The target was a ribonuclease, an enzyme that cleaves RNA. Its binding site combined a helix bearing several charged side chains with neighbouring strands and loops that offered backbone hydrogen bonds and a hydrophobic patch.

Target sequence: MSQETQNTTNKTRRTKQQPPLNKWFDYDSSCLEIGIDEAGRGPMLGRVYAAAVILPKEGDFKHDLMKDSKRFHSDKKIREAAEYIKKNAIAYHVAFSSEETIDQINIRNATHRAMHDAIRELIKPSENYQLLVDGNDFKPFTTFSDINGLVQIPHICIEGGDNKYTAIAAASILAKVERDNYIAKICNDNPELDVRYDILKNKGYGTKTHHEGIYKYGITKYHRKTFGVCRNYTVVNDPSVKN

Starting design, a helical minibinder of 73 residues: MSEEERDALEQYLAAALIALKDINAFNRFLRQLAEKLREEGKDEVLREFKRQRSAELRRRGMREFERRLRRII

All structures were computed rather than measured, as was every verdict on whether a change strengthened, weakened or maintained binding.

Residues numbered above 100 here belong to the target, and the rest to the binder. At the start, the binder's first helix made salt bridges from Glu3, Asp7, Glu10 and Lys21 to target Arg108, Lys139, Arg113 and Asp146, respectively. Its second helix reached target Phe144, Asp146 and Leu150. Each variant was made from, and compared with, the best design so far, called the working design.

## Variant 1: positions 11, 15, 29 and 36

Together, Gln11Lys, Ala15Leu, Phe29Met and Lys36Arg weakened the modelled interaction. Gln11 had hydrogen-bonded to the backbone of target Pro140 and Thr142, Ala15 had rested on Thr143, Phe29 had covered Phe144 and Leu150, and Lys36 had grazed Leu150. The variant could not be placed reliably on the target. Losing the glutamine amide or the aromatic ring may have mattered, but neither was tested alone.

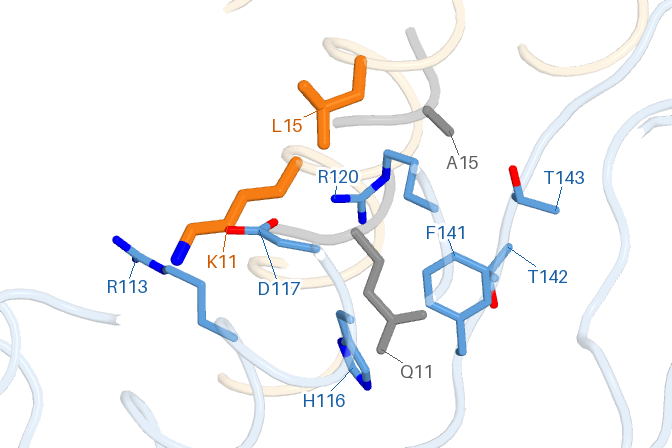
Gln11Lys and Ala15Leu overlaid on the earlier pose near target His116, Phe141, Thr142 and Thr143, with old side chains gray, new ones orange and target residues blue. Dashes in these pictures mark polar contacts in a single prediction; a bond that most other predictions lack is treated as absent in the text.

## Variant 2: positions 7, 32 and 36

Asp7Trp, Gln32Asp and Lys36Leu gave a poorer predicted binder. The changes removed Asp7's salt bridge to target Lys139, shortened the side chain that hydrogen-bonded to the Leu150 backbone, and replaced a lysine at the fringe of Leu150. With no dependable pose, the new contacts remained unknown.

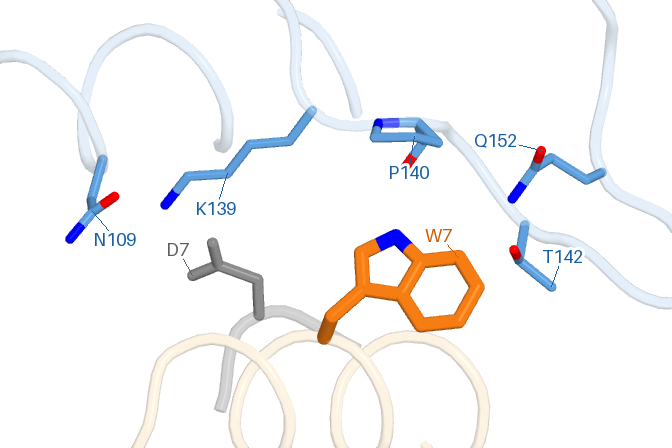
Asp7Trp overlaid on the earlier pose near target Asn109, Lys139 and Pro140.

## Variant 3: positions 7, 14 and 32

Combining Asp7Trp, Ala14Lys and Gln32Asp was predicted to be harmful. Ala14, in the first helix, had only just reached target Arg120. A lysine there could have brought two positive charges together, but the binder's placement was too uncertain to show this, and the other changes could also have contributed.

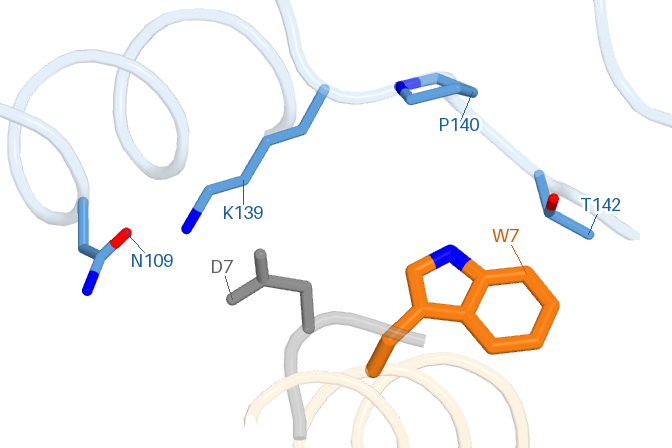
Asp7Trp superimposed on the earlier pose beside target Asn109, Lys139 and Thr142.

## Variant 4: positions 7, 32, 34 and 68

With Asp7Trp, Gln32Asp, Ala34Lys and Arg68Glu, the modelled interaction got stronger, and this became the working design. Trp7 gave up the aspartate's salt bridge but spread its broad ring against target Asn109, His112, Arg113, His116 and Lys139. Asp32 kept the hydrogen bond to the Leu150 backbone and also packed against that residue. Binder Ala25 gained contact with Phe144, while Arg28 traded its salt bridge with Asp146 for a backbone hydrogen bond.

The tryptophan's packing looked useful, yet Trp7 and Asp32 had also appeared in two poorer variants. The difference lay in omitting Leu36 and Lys14, or in adding Lys34 and Glu68, neither of which steadily touched the target.

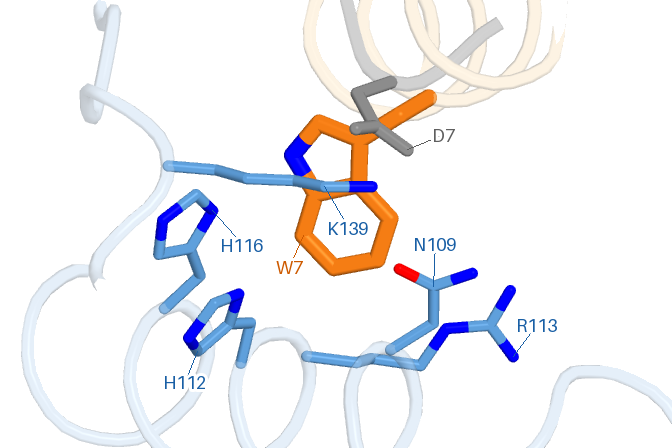
Asp7Trp among target Asn109, His112, Arg113, His116 and Lys139.

## Variant 5: position 15

Ala15Val was predicted to be helpful and was carried forward. Alanine had touched only target Thr143, whereas valine reached Phe144 as well. Its two extra methyl groups probably filled space between the first helix and the target's strand.

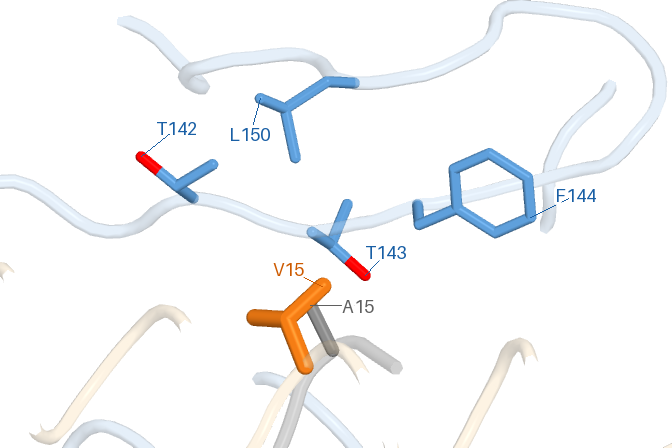
Ala15Val beside target Thr142, Thr143, Phe144 and Leu150.

## Variant 6: position 36

Lys36Leu alone made the modelled interaction weaker. In the working design, Lys36 in the second helix lay against target Leu150, which the leucine merely brushed. Lysine's long hydrocarbon stem can make hydrophobic contacts, and the shorter, branched leucine apparently lacked the reach.

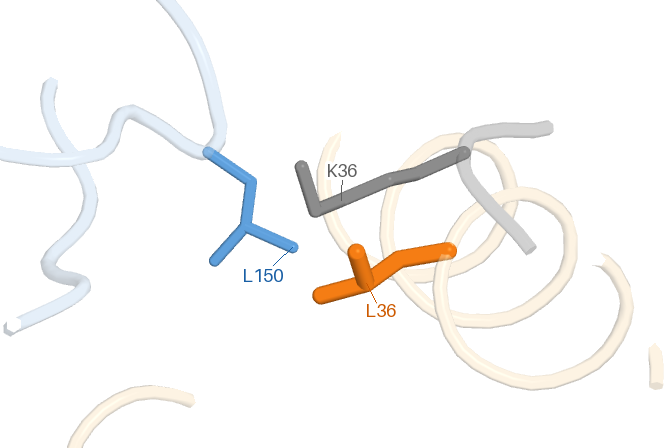
Lys36Leu next to target Leu150.

## Variant 7: positions 10 and 14

Pairing Glu10Asp with Ala14Lys produced a much poorer predicted binder. Glu10 had formed a salt bridge with target Arg113, while Ala14 had no lasting contact. No reliable pose emerged to show whether the shorter acid or the added positive charge was responsible.

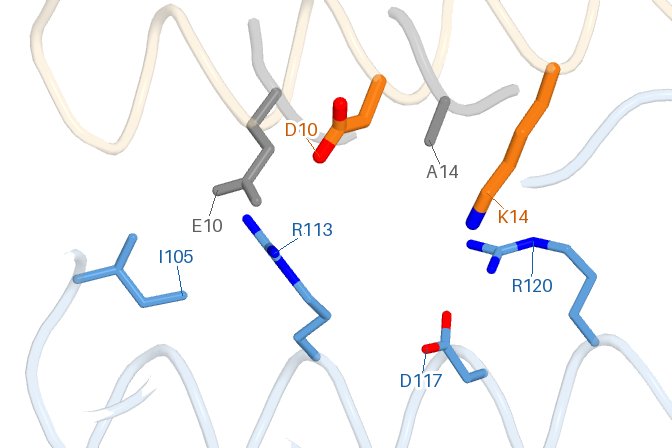
Glu10Asp and Ala14Lys overlaid on the earlier pose near target Arg113, Asp117 and Arg120.

## Variant 8: position 14

By itself, Ala14Lys greatly weakened the modelled interaction. Replacing an alanine that made no steady contact was enough to leave the binder without a convincing placement, so it could account for the previous result too. The lysine's bulk, or its charge near the target's arginines, may have been hard to accommodate in this particular working design.

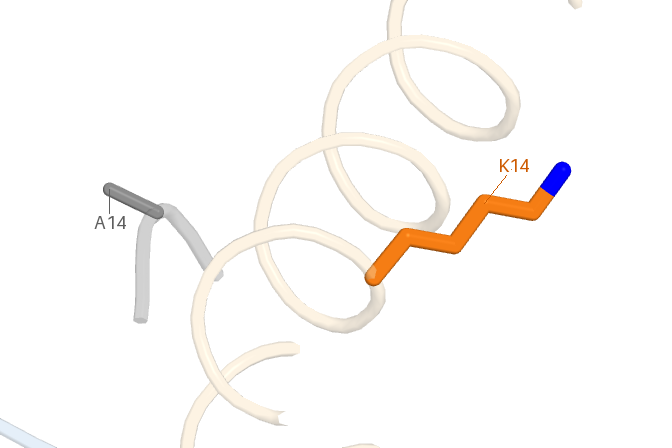
Ala14Lys overlaid on the earlier pose, with no target residue near enough to draw.

## Variant 9: positions 15, 43 and 70

Val15Ala, Asp43Glu and Arg70Asn were together predicted to be very harmful. Returning to alanine removed the methyl groups that had reached target Phe144, while neither Asp43 nor Arg70 had held a target contact. The new pose was uncertain, and the loss could not be assigned to position 15 alone.

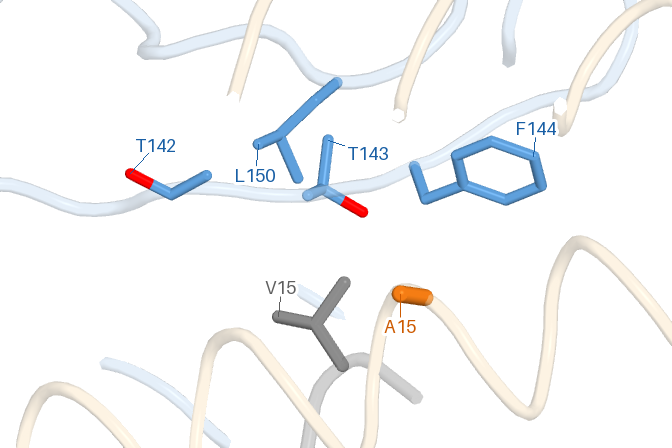
Val15Ala superimposed on the earlier pose near target Thr143, Phe144 and Leu150.

## Variant 10: position 25

The modelled interaction got weaker with Ala25Val. Both side chains sat against target Phe144 from the second helix, but binder Lys21 lost its salt bridge to Asp146. The bulkier valine gained no new partner and may have nudged the binder away from that target loop.

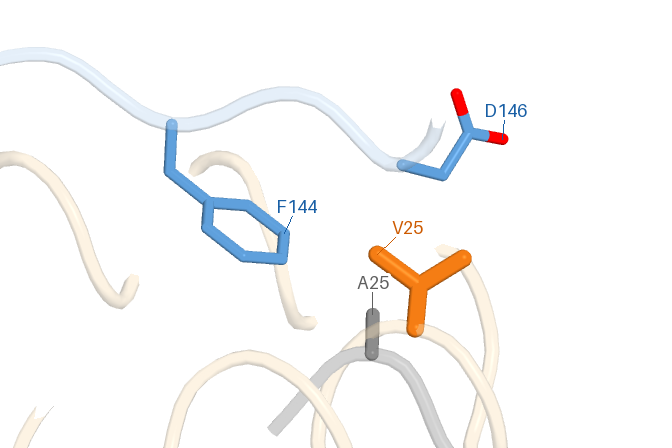
Ala25Val beside target Phe144 and Asp146.

## Variant 11: position 70

Arg70Asn was predicted to be harmless, leaving the modelled interaction about the same. Neither arginine nor asparagine made a persistent target contact, which fitted a neutral result. The change was not kept.

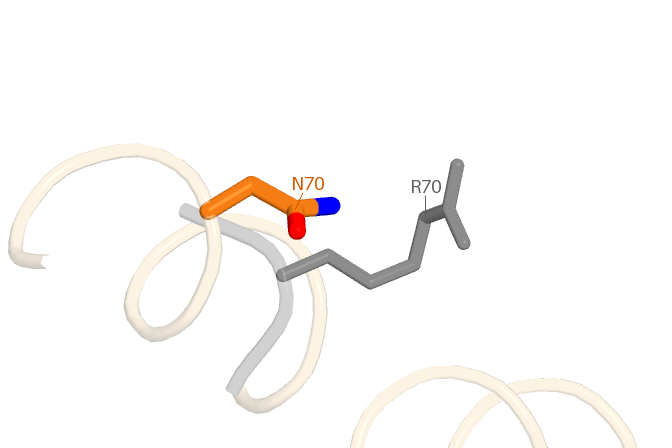
Arg70Asn, with no target residue close enough to show.

## Variant 12: positions 14, 15 and 36

Ala14Lys, Val15Ala and Lys36Leu together yielded a better predicted binder, which became the working design. Lys14 now lay against target Arg120, despite sitting near the like charges of that residue and Arg113. Ala15 kept Thr143 but lost Phe144, and Leu36 only skimmed Leu150.

Each change had previously appeared in a poorer variant, and these contacts did not explain their joint success. A smaller residue at 15 may have let Lys14 settle, but variant 3 had that pairing too, so the rest of the sequence evidently mattered.

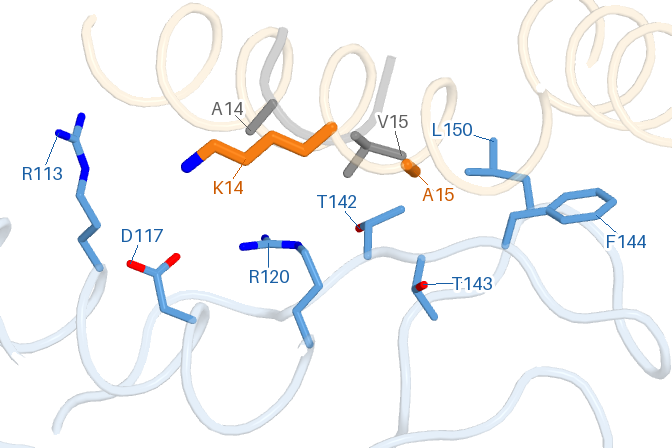
Val15Ala and Ala14Lys near target Arg113, Arg120, Thr143 and Phe144.

## Variant 13: position 10

Glu10Asp strengthened the modelled interaction and was retained. Shorter by one methylene group, the aspartate lost the salt bridge to target Arg113 and had no steady partner. However, binder Trp7 regained a contact with Arg113 that had lapsed, and Gln11 added a hydrogen bond to Thr142. The shorter acid may have freed the arginine to lie against the tryptophan, a favorable pairing of a cation with an aromatic ring.

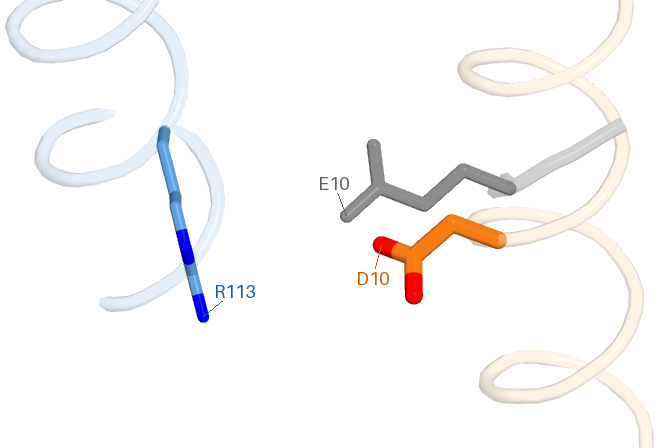
Glu10Asp beside target Arg113.

## Variant 14: position 70

Made in the new working design, Arg70Asn gave a much poorer predicted binder. Once again, neither side chain at this fourth-helix position held a target contact, so the interface offered no explanation. A change that had been neutral in one sequence proved costly in a close relative.

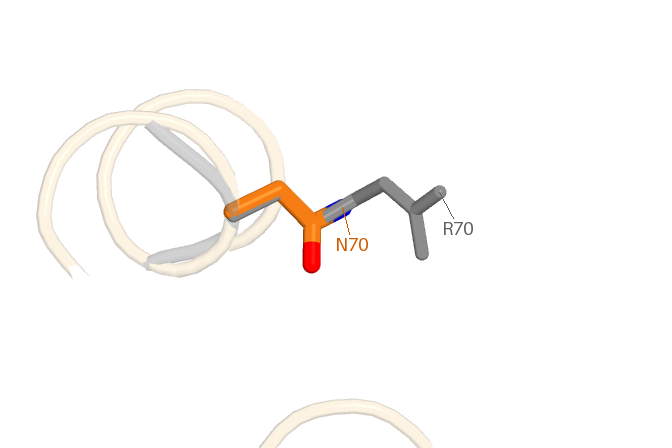
Arg70Asn with the old binder overlaid on the new pose and no target residue near enough to draw.

## Variant 15: positions 7, 15, 17 and 32

After Trp7Glu, Ala15Val, Leu17Glu and Asp32Trp, the modelled interaction was far weaker. Trp7 had spanned the target helix and Lys139, Ala15 had touched Thr143, and Asp32 had bonded to the Leu150 backbone, while Leu17 had no regular target partner. Removing the ring and the hydrogen-bonding acid were plausible causes, but four changes and an unresolved pose left the question open.

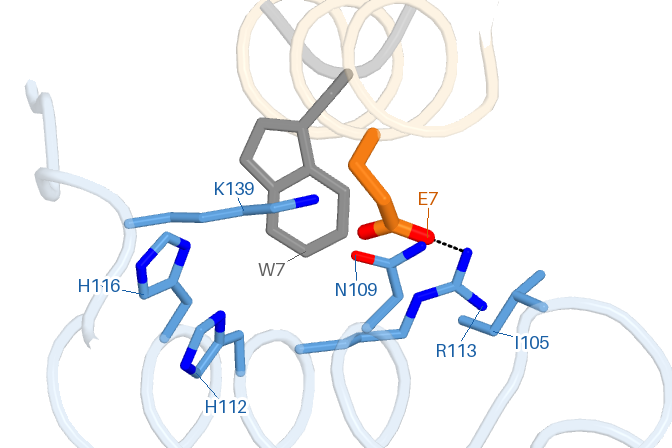
Trp7Glu among target Asn109, His112, Arg113, His116 and Lys139.

## Variant 16: positions 43 and 53

Asp43Glu and Arg53Met were jointly predicted to be helpful, and both entered the working design. These third-helix positions made no sustained target contact before or after, and binder Gln11 lost its recently added hydrogen bond to Thr142. The contacts did not account for the gain, though an effect on the binder's own fold was possible.

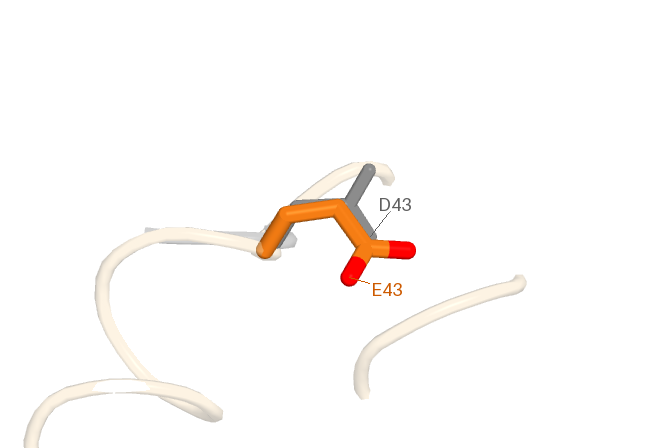
Asp43Glu, with no target residue within drawing range.

## Variant 17: positions 15, 29, 32 and 57

The set Ala15Val, Phe29Tyr, Asp32Glu and Leu57Ala made a far poorer predicted binder. Ala15 had met target Thr143, Phe29 had nestled against Phe144 and Leu150, and Asp32 had engaged Leu150. Enlarging all three may have crowded this surface, while trimming Leu57, which had no steady target contact, could have loosened the binder itself. There was no trustworthy pose against which to check either idea.

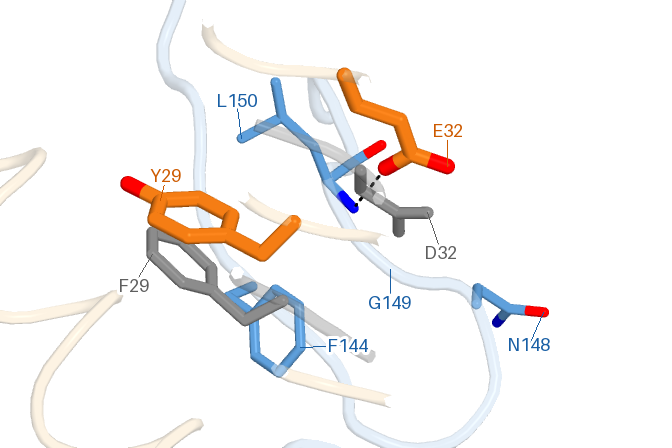
Asp32Glu and Phe29Tyr near target Phe144, Asn148, Gly149 and Leu150.

## Variant 18: positions 18 and 28

Ile18Glu with Arg28Phe was predicted to be strongly harmful. Ile18, beside target Arg120 at the start, had by now settled against Phe144, and glutamate lost that contact. Phe28 touched Phe144, Asp146, Asn148 and Gly149 but could not reproduce arginine's hydrogen bond to the Asp146 backbone. Binder Tyr12 also lost its contact with Thr142. A charge beside the hydrophobic patch and the missing hydrogen bond could each have contributed.

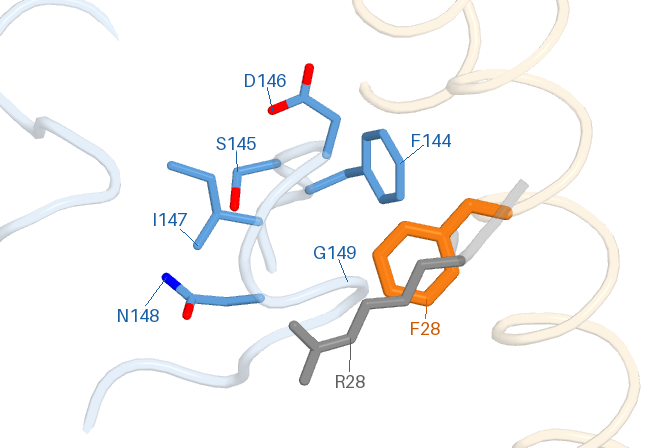
Arg28Phe beside target Phe144, Asp146, Asn148 and Gly149.

## The final design and what the predictions favored

The best design overall was variant 16, a far better predicted binder than the start, with a confidently modelled interface. It carried Asp7Trp, Glu10Asp, Ala14Lys, Gln32Asp, Ala34Lys, Lys36Leu, Asp43Glu, Arg53Met and Arg68Glu.

Final sequence: MSEEERWALDQYLKAALIALKDINAFNRFLRDLKELLREEGKEEVLREFKRQMSAELRRRGMREFERELRRII

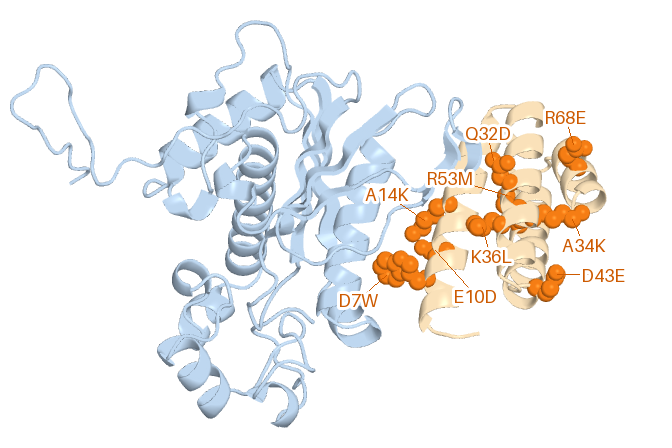
The whole final complex, with the target pale blue, the binder pale orange and side chains that differ from the start as orange spheres.

Against the target's helix, the predictions favored designs with a large aromatic side chain at binder position 7 and, in the later sequence, a short acid at 10. Along the strands and loops, they favored keeping side chains that hydrogen-bonded to the target backbone: Gln11 to Pro140 and Thr142, Arg28 to Asp146, and Asp32 to Leu150. Hydrophobic Ile18, Ala19, Ala25, Phe29 and Leu33 covered target Phe144 and Leu150, with Lys21 pairing with Asp146 alongside. Most of these roles were inferred from contacts and combined changes rather than isolated tests.

The predictions argued against extra bulk at 25 and, less directly, against a charge at 18 or the loss of Trp7 or the backbone hydrogen bonds. Positions 14, 15 and 36 were best chosen together: Val15 suited a design with Ala14 and Lys36, whereas Lys14 was favored only alongside Ala15 and Leu36. Even positions away from the interface, such as 70, could shift predicted binding, so a change tolerated in one design needed checking again in the next.